# Reading a minibinder interface, one edit at a time

The target is a PIN domain-containing protein from Alphaproteobacteria.

Target sequence, possibly one domain of the protein: MKLLLDTHALLWWLSDDPRLEQQARALIANPHTSVLASAVSLWEIVVKVRIGKLDAEIDAIVKAIEQQGFTILPIDPAHLTALAGLQRLPDHRDPFDHLLIAQALAEGATLMSEDRNMPRYPVTLLTCTDGPG

Starting minibinder sequence: SEVERLKREIFRLLERIERKLKKQKLTGDEKERAREFLEVSYEATREIEDEEALREILIHFRRMLKVGNLMPTVDIQYEMARKLLEEERRRQ

Folding the sequences together gives this model.
Amino acid sequence: MKLLLDTHALLWWLSDDPRLEQQARALIANPHTSVLASAVSLWEIVVKVRIGKLDAEIDAIVKAIEQQGFTILPIDPAHLTALAGLQRLPDHRDPFDHLLIAQALAEGATLMSEDRNMPRYPVTLLTCTDGPG
Amino acid sequence: SEVERLKREIFRLLERIERKLKKQKLTGDEKERAREFLEVSYEATREIEDEEALREILIHFRRMLKVGNLMPTVDIQYEMARKLLEEERRRQ
């Protein structure tokens, strides 16, 4: 299984944040899961740090990603082609989310996210929380 | 050497995994499976000299430490460690 973590899921895993719950954690820890961390998420993190919305050190995050054996997924032209074809939702304007969705589609990856906008796109989703079912 | 560094780190992770397993409320069957996992993992870490195999073990043990209930991952990790140990023995 190929699993792309969104930016929140990635940070919650690395920081042991309980908002990423047990079913999601077991899936990430499964040796048969190929876990991707996107360069788009690293870019989003740097932006949030620069504007004072996040307190993080990017070099430490990159090292932690590598220590977890996650593949850092670069931005490939195929991802941008998928983004250009992505349906436009006027009330969902987050460019980081758009490119993460496009990467998941282009890579045939499942996206792990708790964001309420993600189900509106044709991406295969898994949630971060242990839901009622 | 890099192999020795990797082995020292894996041994440190195994000690942490062992402590975490001892704190879990395990059935008798789960205790036996946990014991087998630890035995194979220590053996694999001692015998394996292939750097790539040791890096694979290290990654998966780091991930194990971020899971609350270890038992679902123990069975899968046991099979991984067993396969890597068998591959090492074939190279010798």

However plausible they look, the structures and binding effects described here are computed, not measured.

## Round 1: Gln77→Phe

Our first parent, the design to beat, is the starting binder. Its Gln77, in helix 4, rests against Pro31 in a target loop. Could Gln77→Phe weaken the interaction?

Result: Unlikely; predicted binding stays similar, and the parent is kept. The ring still meets Pro31 and reaches target Ala29, while binder Thr73 settles against target Ala26. Extra contact alone need not improve a design.

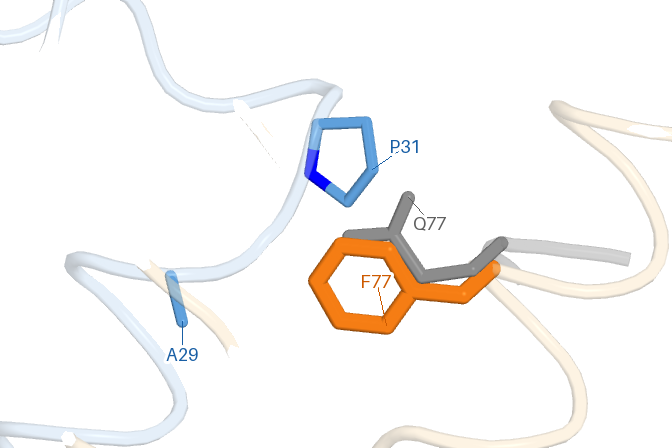
Gln77→Phe, with the old side chain in gray, the new one in orange, and target Ala29 and Pro31 in blue. Here and below, any dashes link polar atoms that lie close in one sampled model; the text goes by what most predictions agree on, which may be fewer bonds.

## Round 2: His60→Tyr

Binder His60, in helix 3, also leans on target Pro31. Does His60→Tyr make the binder stick better?

Result: No, modelled binding stays roughly where it was, and histidine remains. Tyrosine lies against the same proline, so one flat ring apparently serves as well as the other.

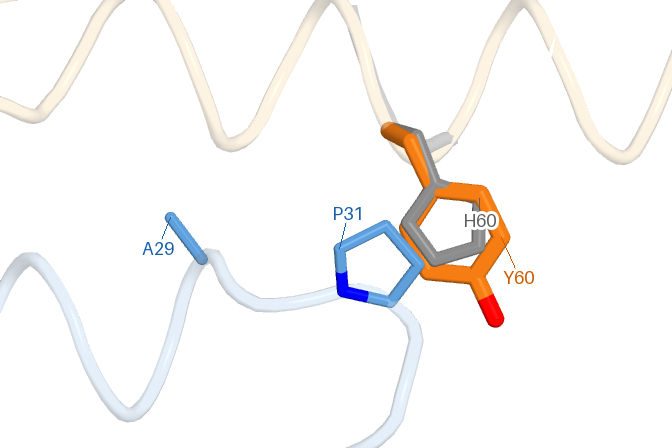
His60→Tyr beside target Ala29 and Pro31.

## Round 3: Lys66→Thr

Binder Lys66, in helix 3, hydrogen-bonds to the backbone of target Trp13 and Leu14 and forms a salt bridge with target Asp16. It also lies against the target's Trp13 and Gln68, while its own backbone bonds to target Arg25. Can Lys66→Thr be regarded as beneficial?

Result: No, it is predicted to be highly detrimental, and lysine stays. No reliable bound arrangement emerges. Short, neutral threonine presumably cannot replace a long side chain that delivers a positive charge to backbone oxygens and a carboxylate.

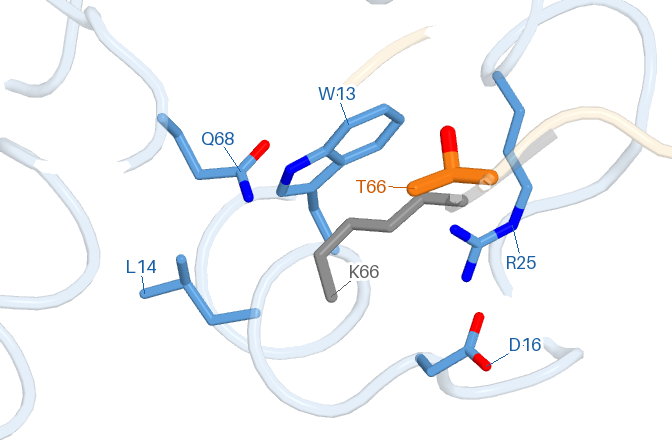
Lys66→Thr among target Trp13, Leu14, Asp16, Arg25 and Gln68.

## Round 4: His60→Asn

Return to binder His60 and its contact with target Pro31. Would you expect the His60→Asn variant to keep, gain or lose binding?

Result: It is predicted to gain binding and becomes the parent. Asparagine only grazes Pro31, so the contacts do not explain the gain. Perhaps a compact amide is easier to accommodate here than a ring.

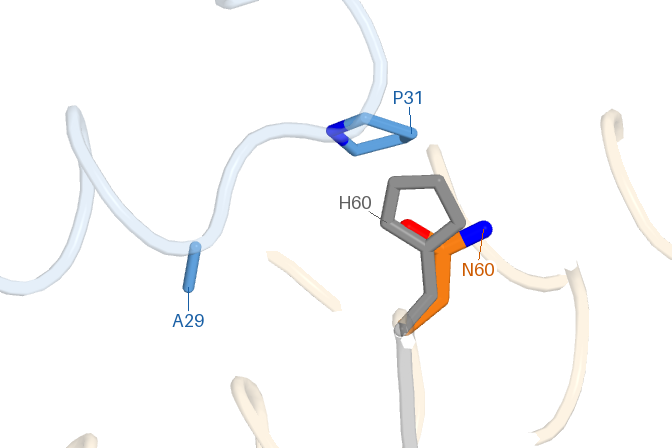
His60→Asn near target Ala29 and Pro31.

## Round 5: Asn60→Thr

The binder's new Asn60 just brushes target Pro31. Does Asn60→Thr lose or gain affinity relative to this parent?

Result: It loses predicted affinity, so Asn60 carries forward. Threonine touches the proline just as lightly, which suggests that small size is not enough. Its side chain branches next to the backbone, a shape that may suit this helical position poorly.

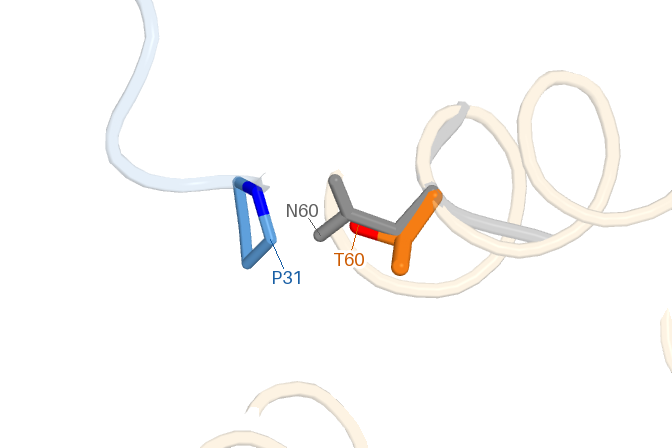
Asn60→Thr next to target Pro31.

## Round 6: Gln77→Leu

Binder Gln77 still sits against target Pro31. Weaker or stronger: the binder with Gln77→Leu?

Result: Neither, by prediction, and the parent stands. Leucine preserves the proline contact. Like phenylalanine, it apparently covers this spot adequately, with no net advantage from being hydrophobic.

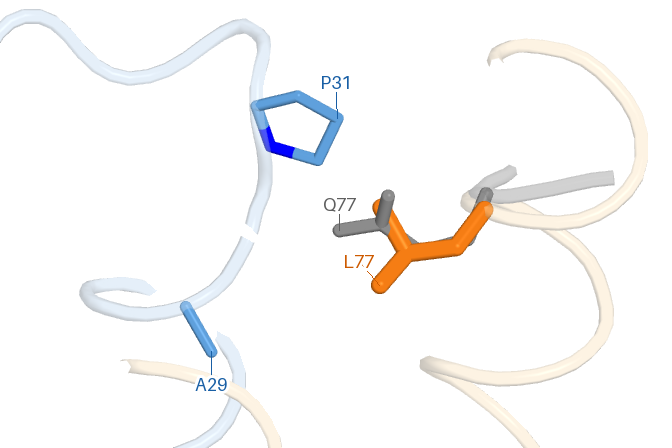
Gln77→Leu beside target Ala29 and Pro31.

## Round 7: Phe11→Tyr

Binder Phe11, in helix 1, makes no lasting contact with the target. Could Phe11→Tyr weaken the interaction?

Result: Unlikely; computed binding is similar, and the edit is set aside. Tyrosine also stays clear of the target, so its added hydroxyl probably has nothing to offer the interface.

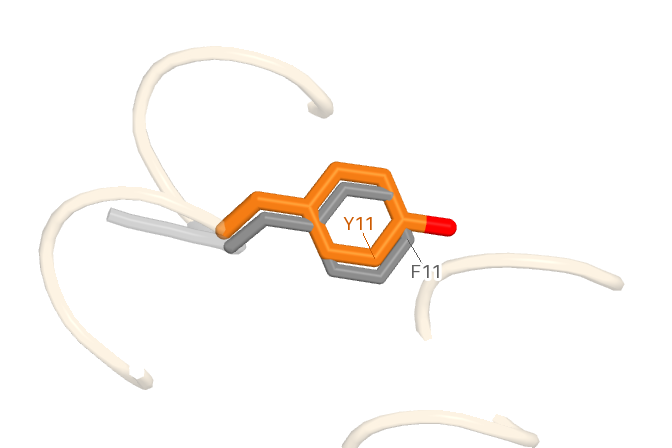
Phe11→Tyr, with no target residue near enough to be drawn.

## Round 8: Lys66→Ser

Recall that binder Lys66 engages the target's Trp13, Leu14, Asp16, Arg25 and Gln68. Does Lys66→Ser make the binder hold on better?

Result: No, predicted binding is far worse, and lysine is retained. Serine still touches target Trp13 and keeps the backbone bond to target Arg25, while binder Asn60 moves against target Pro31. Gone are the salt bridge, the bonds to the target's backbone and the contact with its Gln68. Together with threonine, this points to a need for lysine's reach and charge.

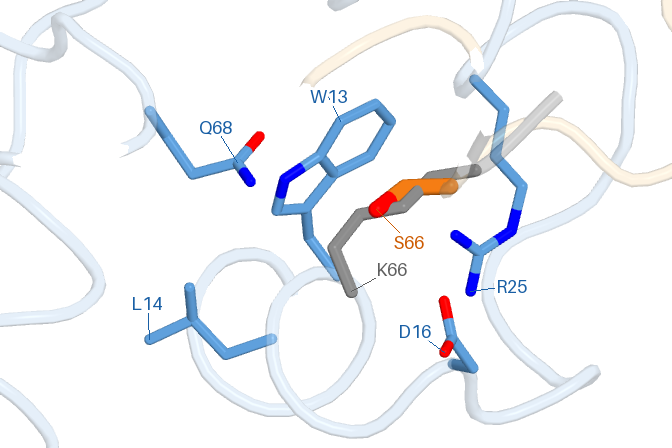
Lys66→Ser among target Trp13, Leu14, Asp16, Arg25 and Gln68.

## Round 9: Arg63→Met

Binder Arg63, in helix 3, nestles against target Trp13, Ala29 and Phe70 and hydrogen-bonds to the backbone of target Ile28, Gln68 and Gly69. Can Arg63→Met be considered helpful for engaging the target?

Result: No, it is predicted to do great harm, and the parent stays. The variant cannot be placed on the target with confidence. Methionine is long and flexible but donates no side-chain hydrogen bonds, so the loss of arginine's charged guanidinium tip is the likely cause.

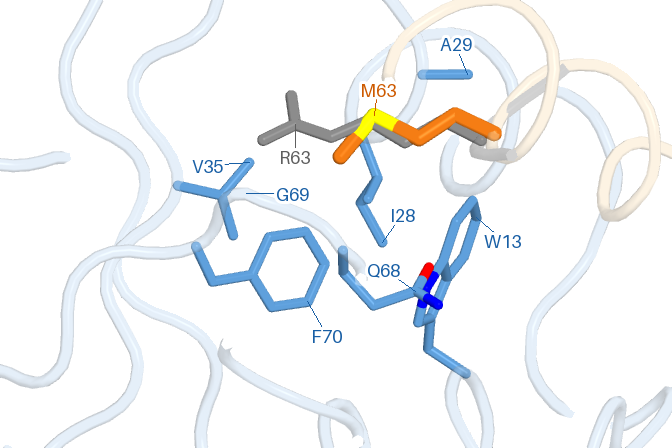
Arg63→Met among target Trp13, Ile28, Ala29, Gln68, Gly69 and Phe70.

## Round 10: Arg63→His

Binder Arg63 donates hydrogen bonds to the target's backbone, and histidine can be a donor too. Should the Arg63→His variant keep, gain or lose binding?

Result: It is expected to lose a great deal and is dropped. Its position on the target is uncertain. Histidine is shorter and mostly uncharged at neutral pH, so it probably cannot span the same backbone oxygens.

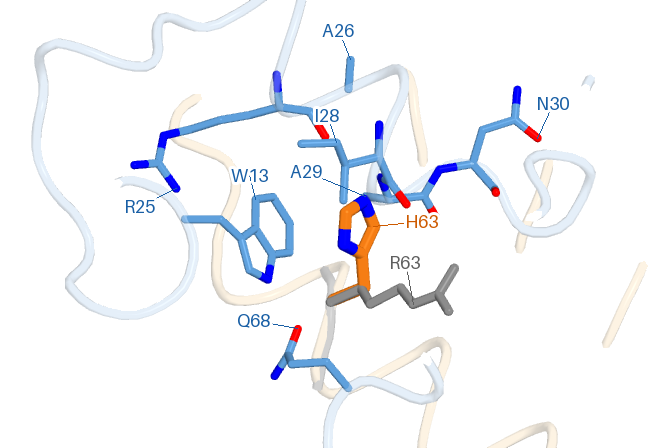
Arg63→His, laid onto the parent's pose, near target Trp13, Ile28, Ala29 and Gln68.

## Round 11: Arg63→Val

Consider the nonpolar neighbours of binder Arg63: target Trp13, Ala29 and Phe70. Does Arg63→Val lose or gain affinity relative to the parent?

Result: Predicted affinity falls sharply, so arginine remains. No dependable complex is available to inspect. Valine would presumably leave much of the site empty and the target's backbone oxygens without their partner.

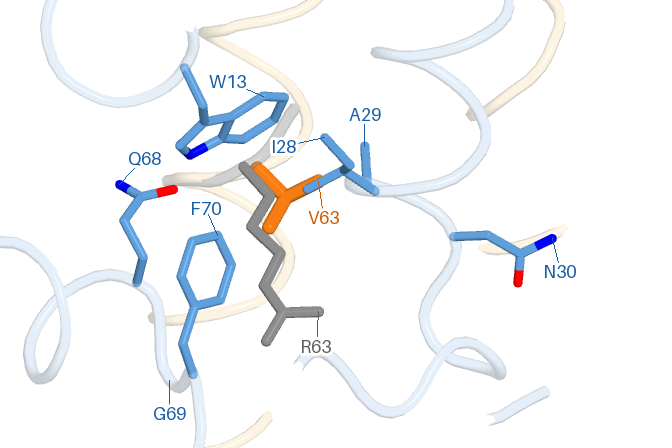
Arg63→Val, superimposed on the parent's pose, with target Trp13, Ile28, Ala29, Gln68, Gly69 and Phe70.

## Round 12: Arg63→Leu

Leucine offers a larger hydrophobic group than valine where binder Arg63 meets target Trp13 and Phe70. Weaker or stronger: the binder with Arg63→Leu?

Result: Far weaker, as modelled, and the parent is unchanged. The binding geometry is again unresolved. Methionine, histidine, valine and leucine together suggest that this site needs length, positive charge and hydrogen-bond donors in one side chain.

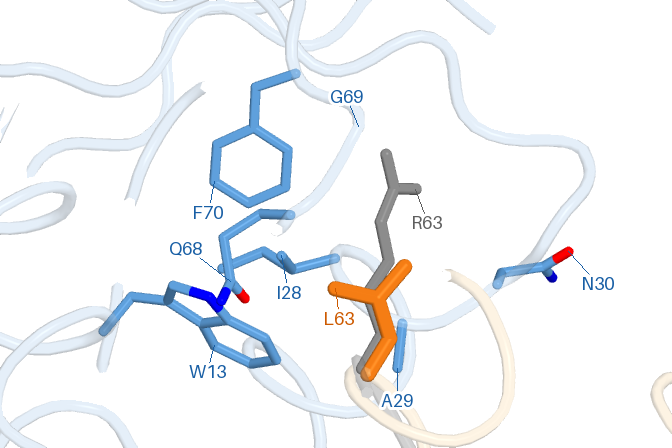
Arg63→Leu among target Trp13, Ile28, Ala29, Gln68, Gly69 and Phe70.

## Round 13: Gln77→Arg

Binder Gln77 presents a neutral side chain to target Pro31. Could Gln77→Arg weaken the interaction?

Result: Yes, it is predicted to weaken it greatly, and glutamine stays. Arginine keeps the proline contact and bonds to the backbone of target Ala29, and binder Asn60 closes on target Pro31. However, binder Arg63 loses its bond to the backbone of target Ile28. Unlike neutral phenylalanine or leucine, a long cation here may unsettle Arg63, costing more than the new contacts repay.

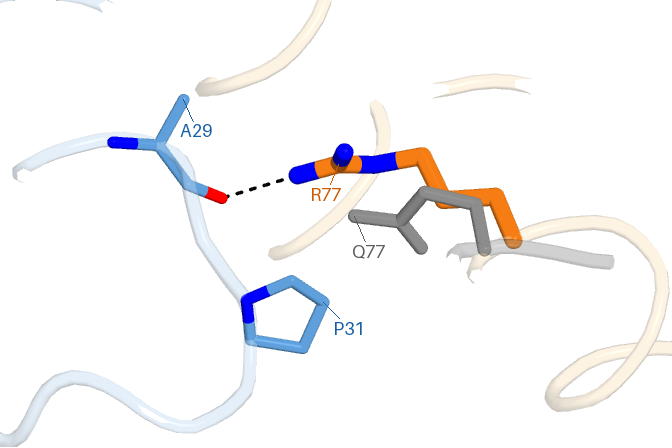
Gln77→Arg beside target Ala29 and Pro31.

## Round 14: Thr73→Val

Binder Thr73, in helix 4, makes only glancing contact with Ala29 on a target helix. Does Thr73→Val make the binder stick better?

Result: Yes, predicted binding improves, and Val73 joins Asn60 in the new parent. Valine rests on target Ala26, while binder Asn60 meets target Pro31 and binder Ile76 reaches target His32. Exchanging a hydroxyl for a methyl preserves the shape but removes polarity, which probably suits alanine's small nonpolar surface.

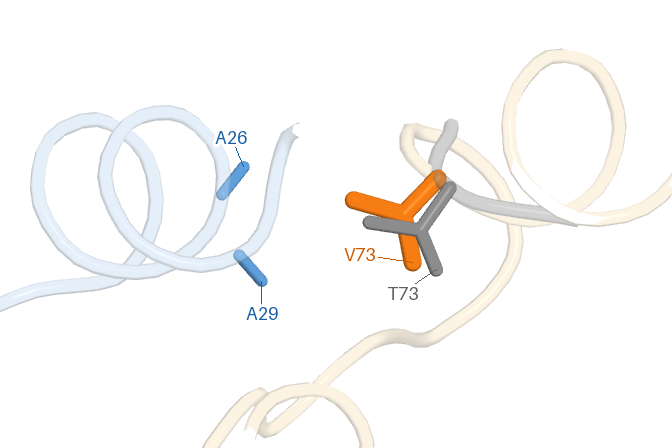
Thr73→Val facing target Ala26 and Ala29.

## Round 15: Pro72→Leu

Next door in helix 4, binder Pro72 scarcely reaches target Ala26. Can Pro72→Leu be regarded as beneficial?

Result: Yes, it is predicted to benefit binding, and this variant becomes the parent. Leucine lies against target Gln22 and Ala26, one helical turn apart. Its longer reach likely extends the nonpolar patch beside binder Val73, though removing proline's backbone constraint could also contribute.

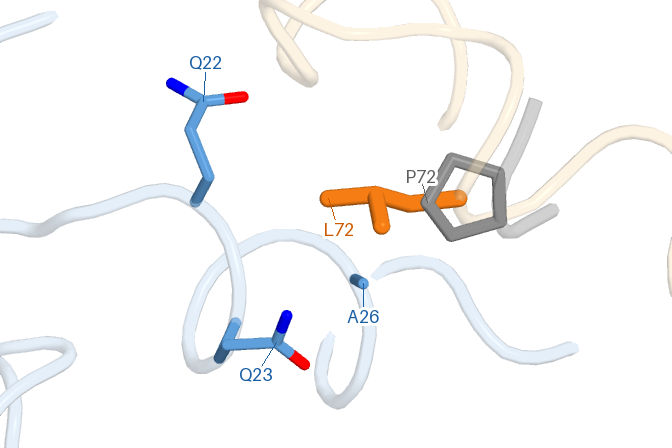
Pro72→Leu alongside target Gln22, Gln23 and Ala26.

## Round 16: Val67→Glu

Binder Val67, in the loop after helix 3, leans against target Arg25. Do you expect the Val67→Glu variant to keep, gain or lose binding?

Result: A large loss is predicted, and valine is kept. No trustworthy bound structure emerges. Glutamate might seem a natural partner for arginine, but a salt bridge needs suitable geometry. Valine may be covering the arginine's hydrocarbon stem, where a carboxylate would be costly to bury.

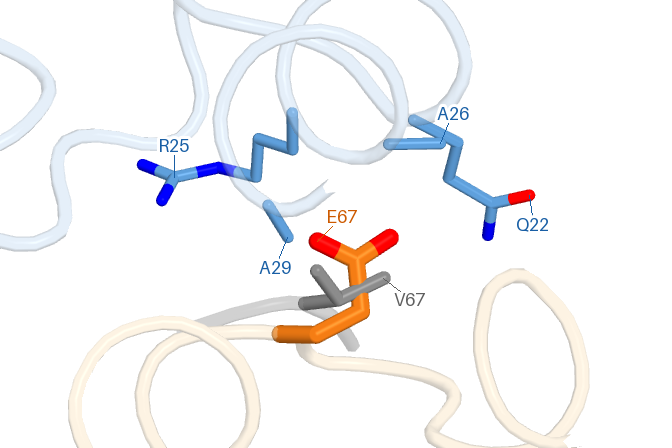
Val67→Glu near target Gln22, Arg25, Ala26 and Ala29.

## Round 17: Ile76→Leu

Binder Ile76, in helix 4, lies along the target loop at Asn30, Pro31 and His32. Does Ile76→Leu lose or gain affinity?

Result: Neither gain nor loss is predicted, so isoleucine stays. Leucine keeps target Asn30 and Pro31 but gives up His32, suggesting that this last contact matters little.

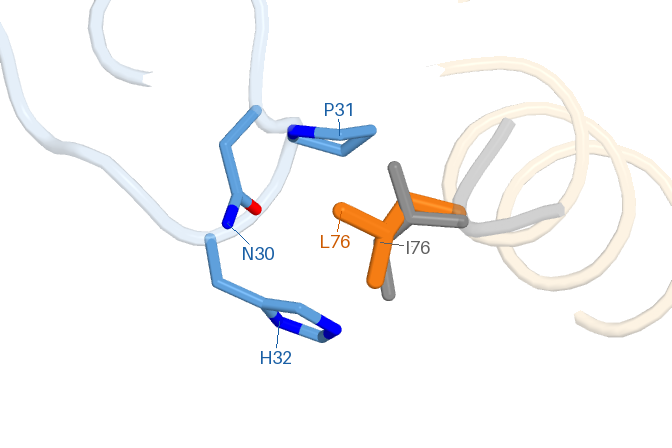
Ile76→Leu against target Asn30, Pro31 and His32.

## Round 18: Met80→Asp

A turn farther along helix 4, binder Met80 also touches target Pro31. Weaker or stronger: the binder with Met80→Asp?

Result: Neither, as computed, and the parent holds. Aspartate still contacts the proline. Tolerance of so different a residue suggests a position at the rim, where a charge can remain in water.

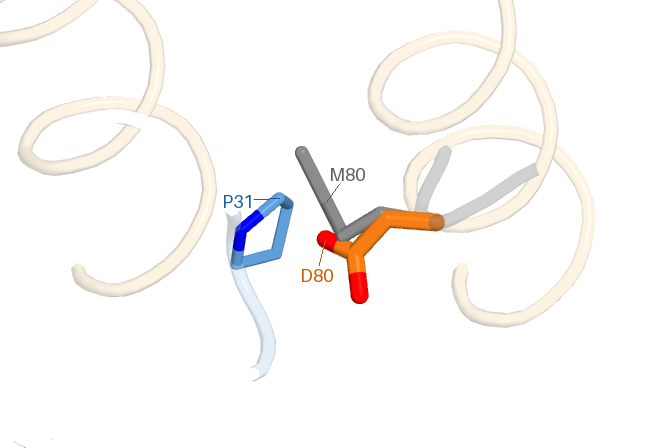
Met80→Asp next to target Pro31.

## Round 19: Gly68→Tyr

Binder Gly68, in the loop between helices 3 and 4, hydrogen-bonds through its backbone to target Gln22. Could Gly68→Tyr weaken the interaction?

Result: Unlikely; binding is expected to stay similar, and glycine remains. Tyrosine preserves the bond and adds contact with target Gln22 and Arg25. That contact may be too exposed to help, or be offset by the loss of glycine's backbone freedom.

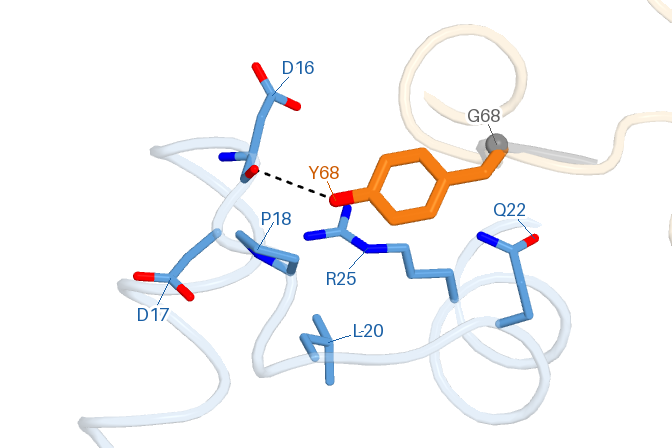
Gly68→Tyr near target Asp16, Asp17, Pro18, Leu20, Gln22 and Arg25.

## The best design

The overall best is the variant from round 15, carrying His60→Asn + Pro72→Leu + Thr73→Val. It ranks far above the start in the predictions, and its interface is modelled with confidence.

Final sequence: SEVERLKREIFRLLERIERKLKKQKLTGDEKERAREFLEVSYEATREIEDEEALREILINFRRMLKVGNLMLVVDIQYEMARKLLEEERRRQ

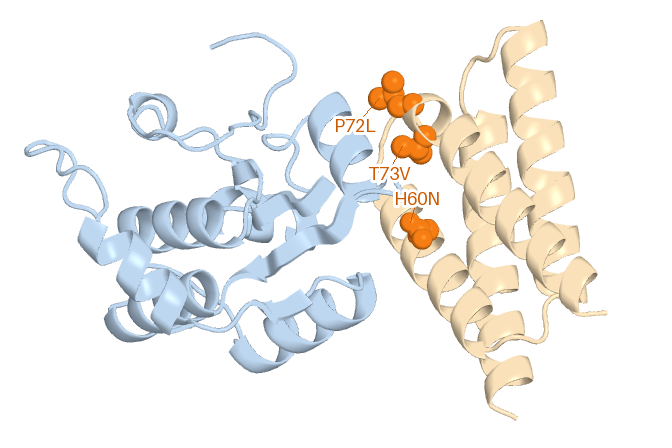
The whole final complex, with the target in pale blue, the binder in pale orange, and side chains that differ from the start as orange spheres.

## What does this target want from a binder?

Above all, the predictions favor long, positively charged hydrogen-bond donors at binder positions 63 and 66. In the final model, Arg63 lies against target Trp13, Ala29 and Phe70 and bonds to the backbone of target Ile28, Thr33, Gln68 and Gly69. Lys66 pairs with target Asp16 and the backbone of target Trp13 and Leu14. Every replacement tried at either position fares far worse. Nearby, binder Ile59 and Arg62 meet target Gly69 and Gln67 respectively, though their importance is untested.

Along the target helix bearing Gln22, Arg25 and Ala26, the predictions favor aliphatic side chains: binder Val67, Leu72 and Val73. Beside target Pro31, they prefer asparagine at binder position 60 to histidine or threonine. Other binder positions look more forgiving, accepting isoleucine or leucine at 76, glutamine, leucine or phenylalanine at 77, methionine or aspartate at 80, and glycine or tyrosine at 68.

They argue against shortening or neutralizing binder Arg63 and Lys66, placing glutamate at 67, or placing arginine at 77. The favored design leaves the charged anchors undisturbed and adds close nonpolar contact around target Ala26.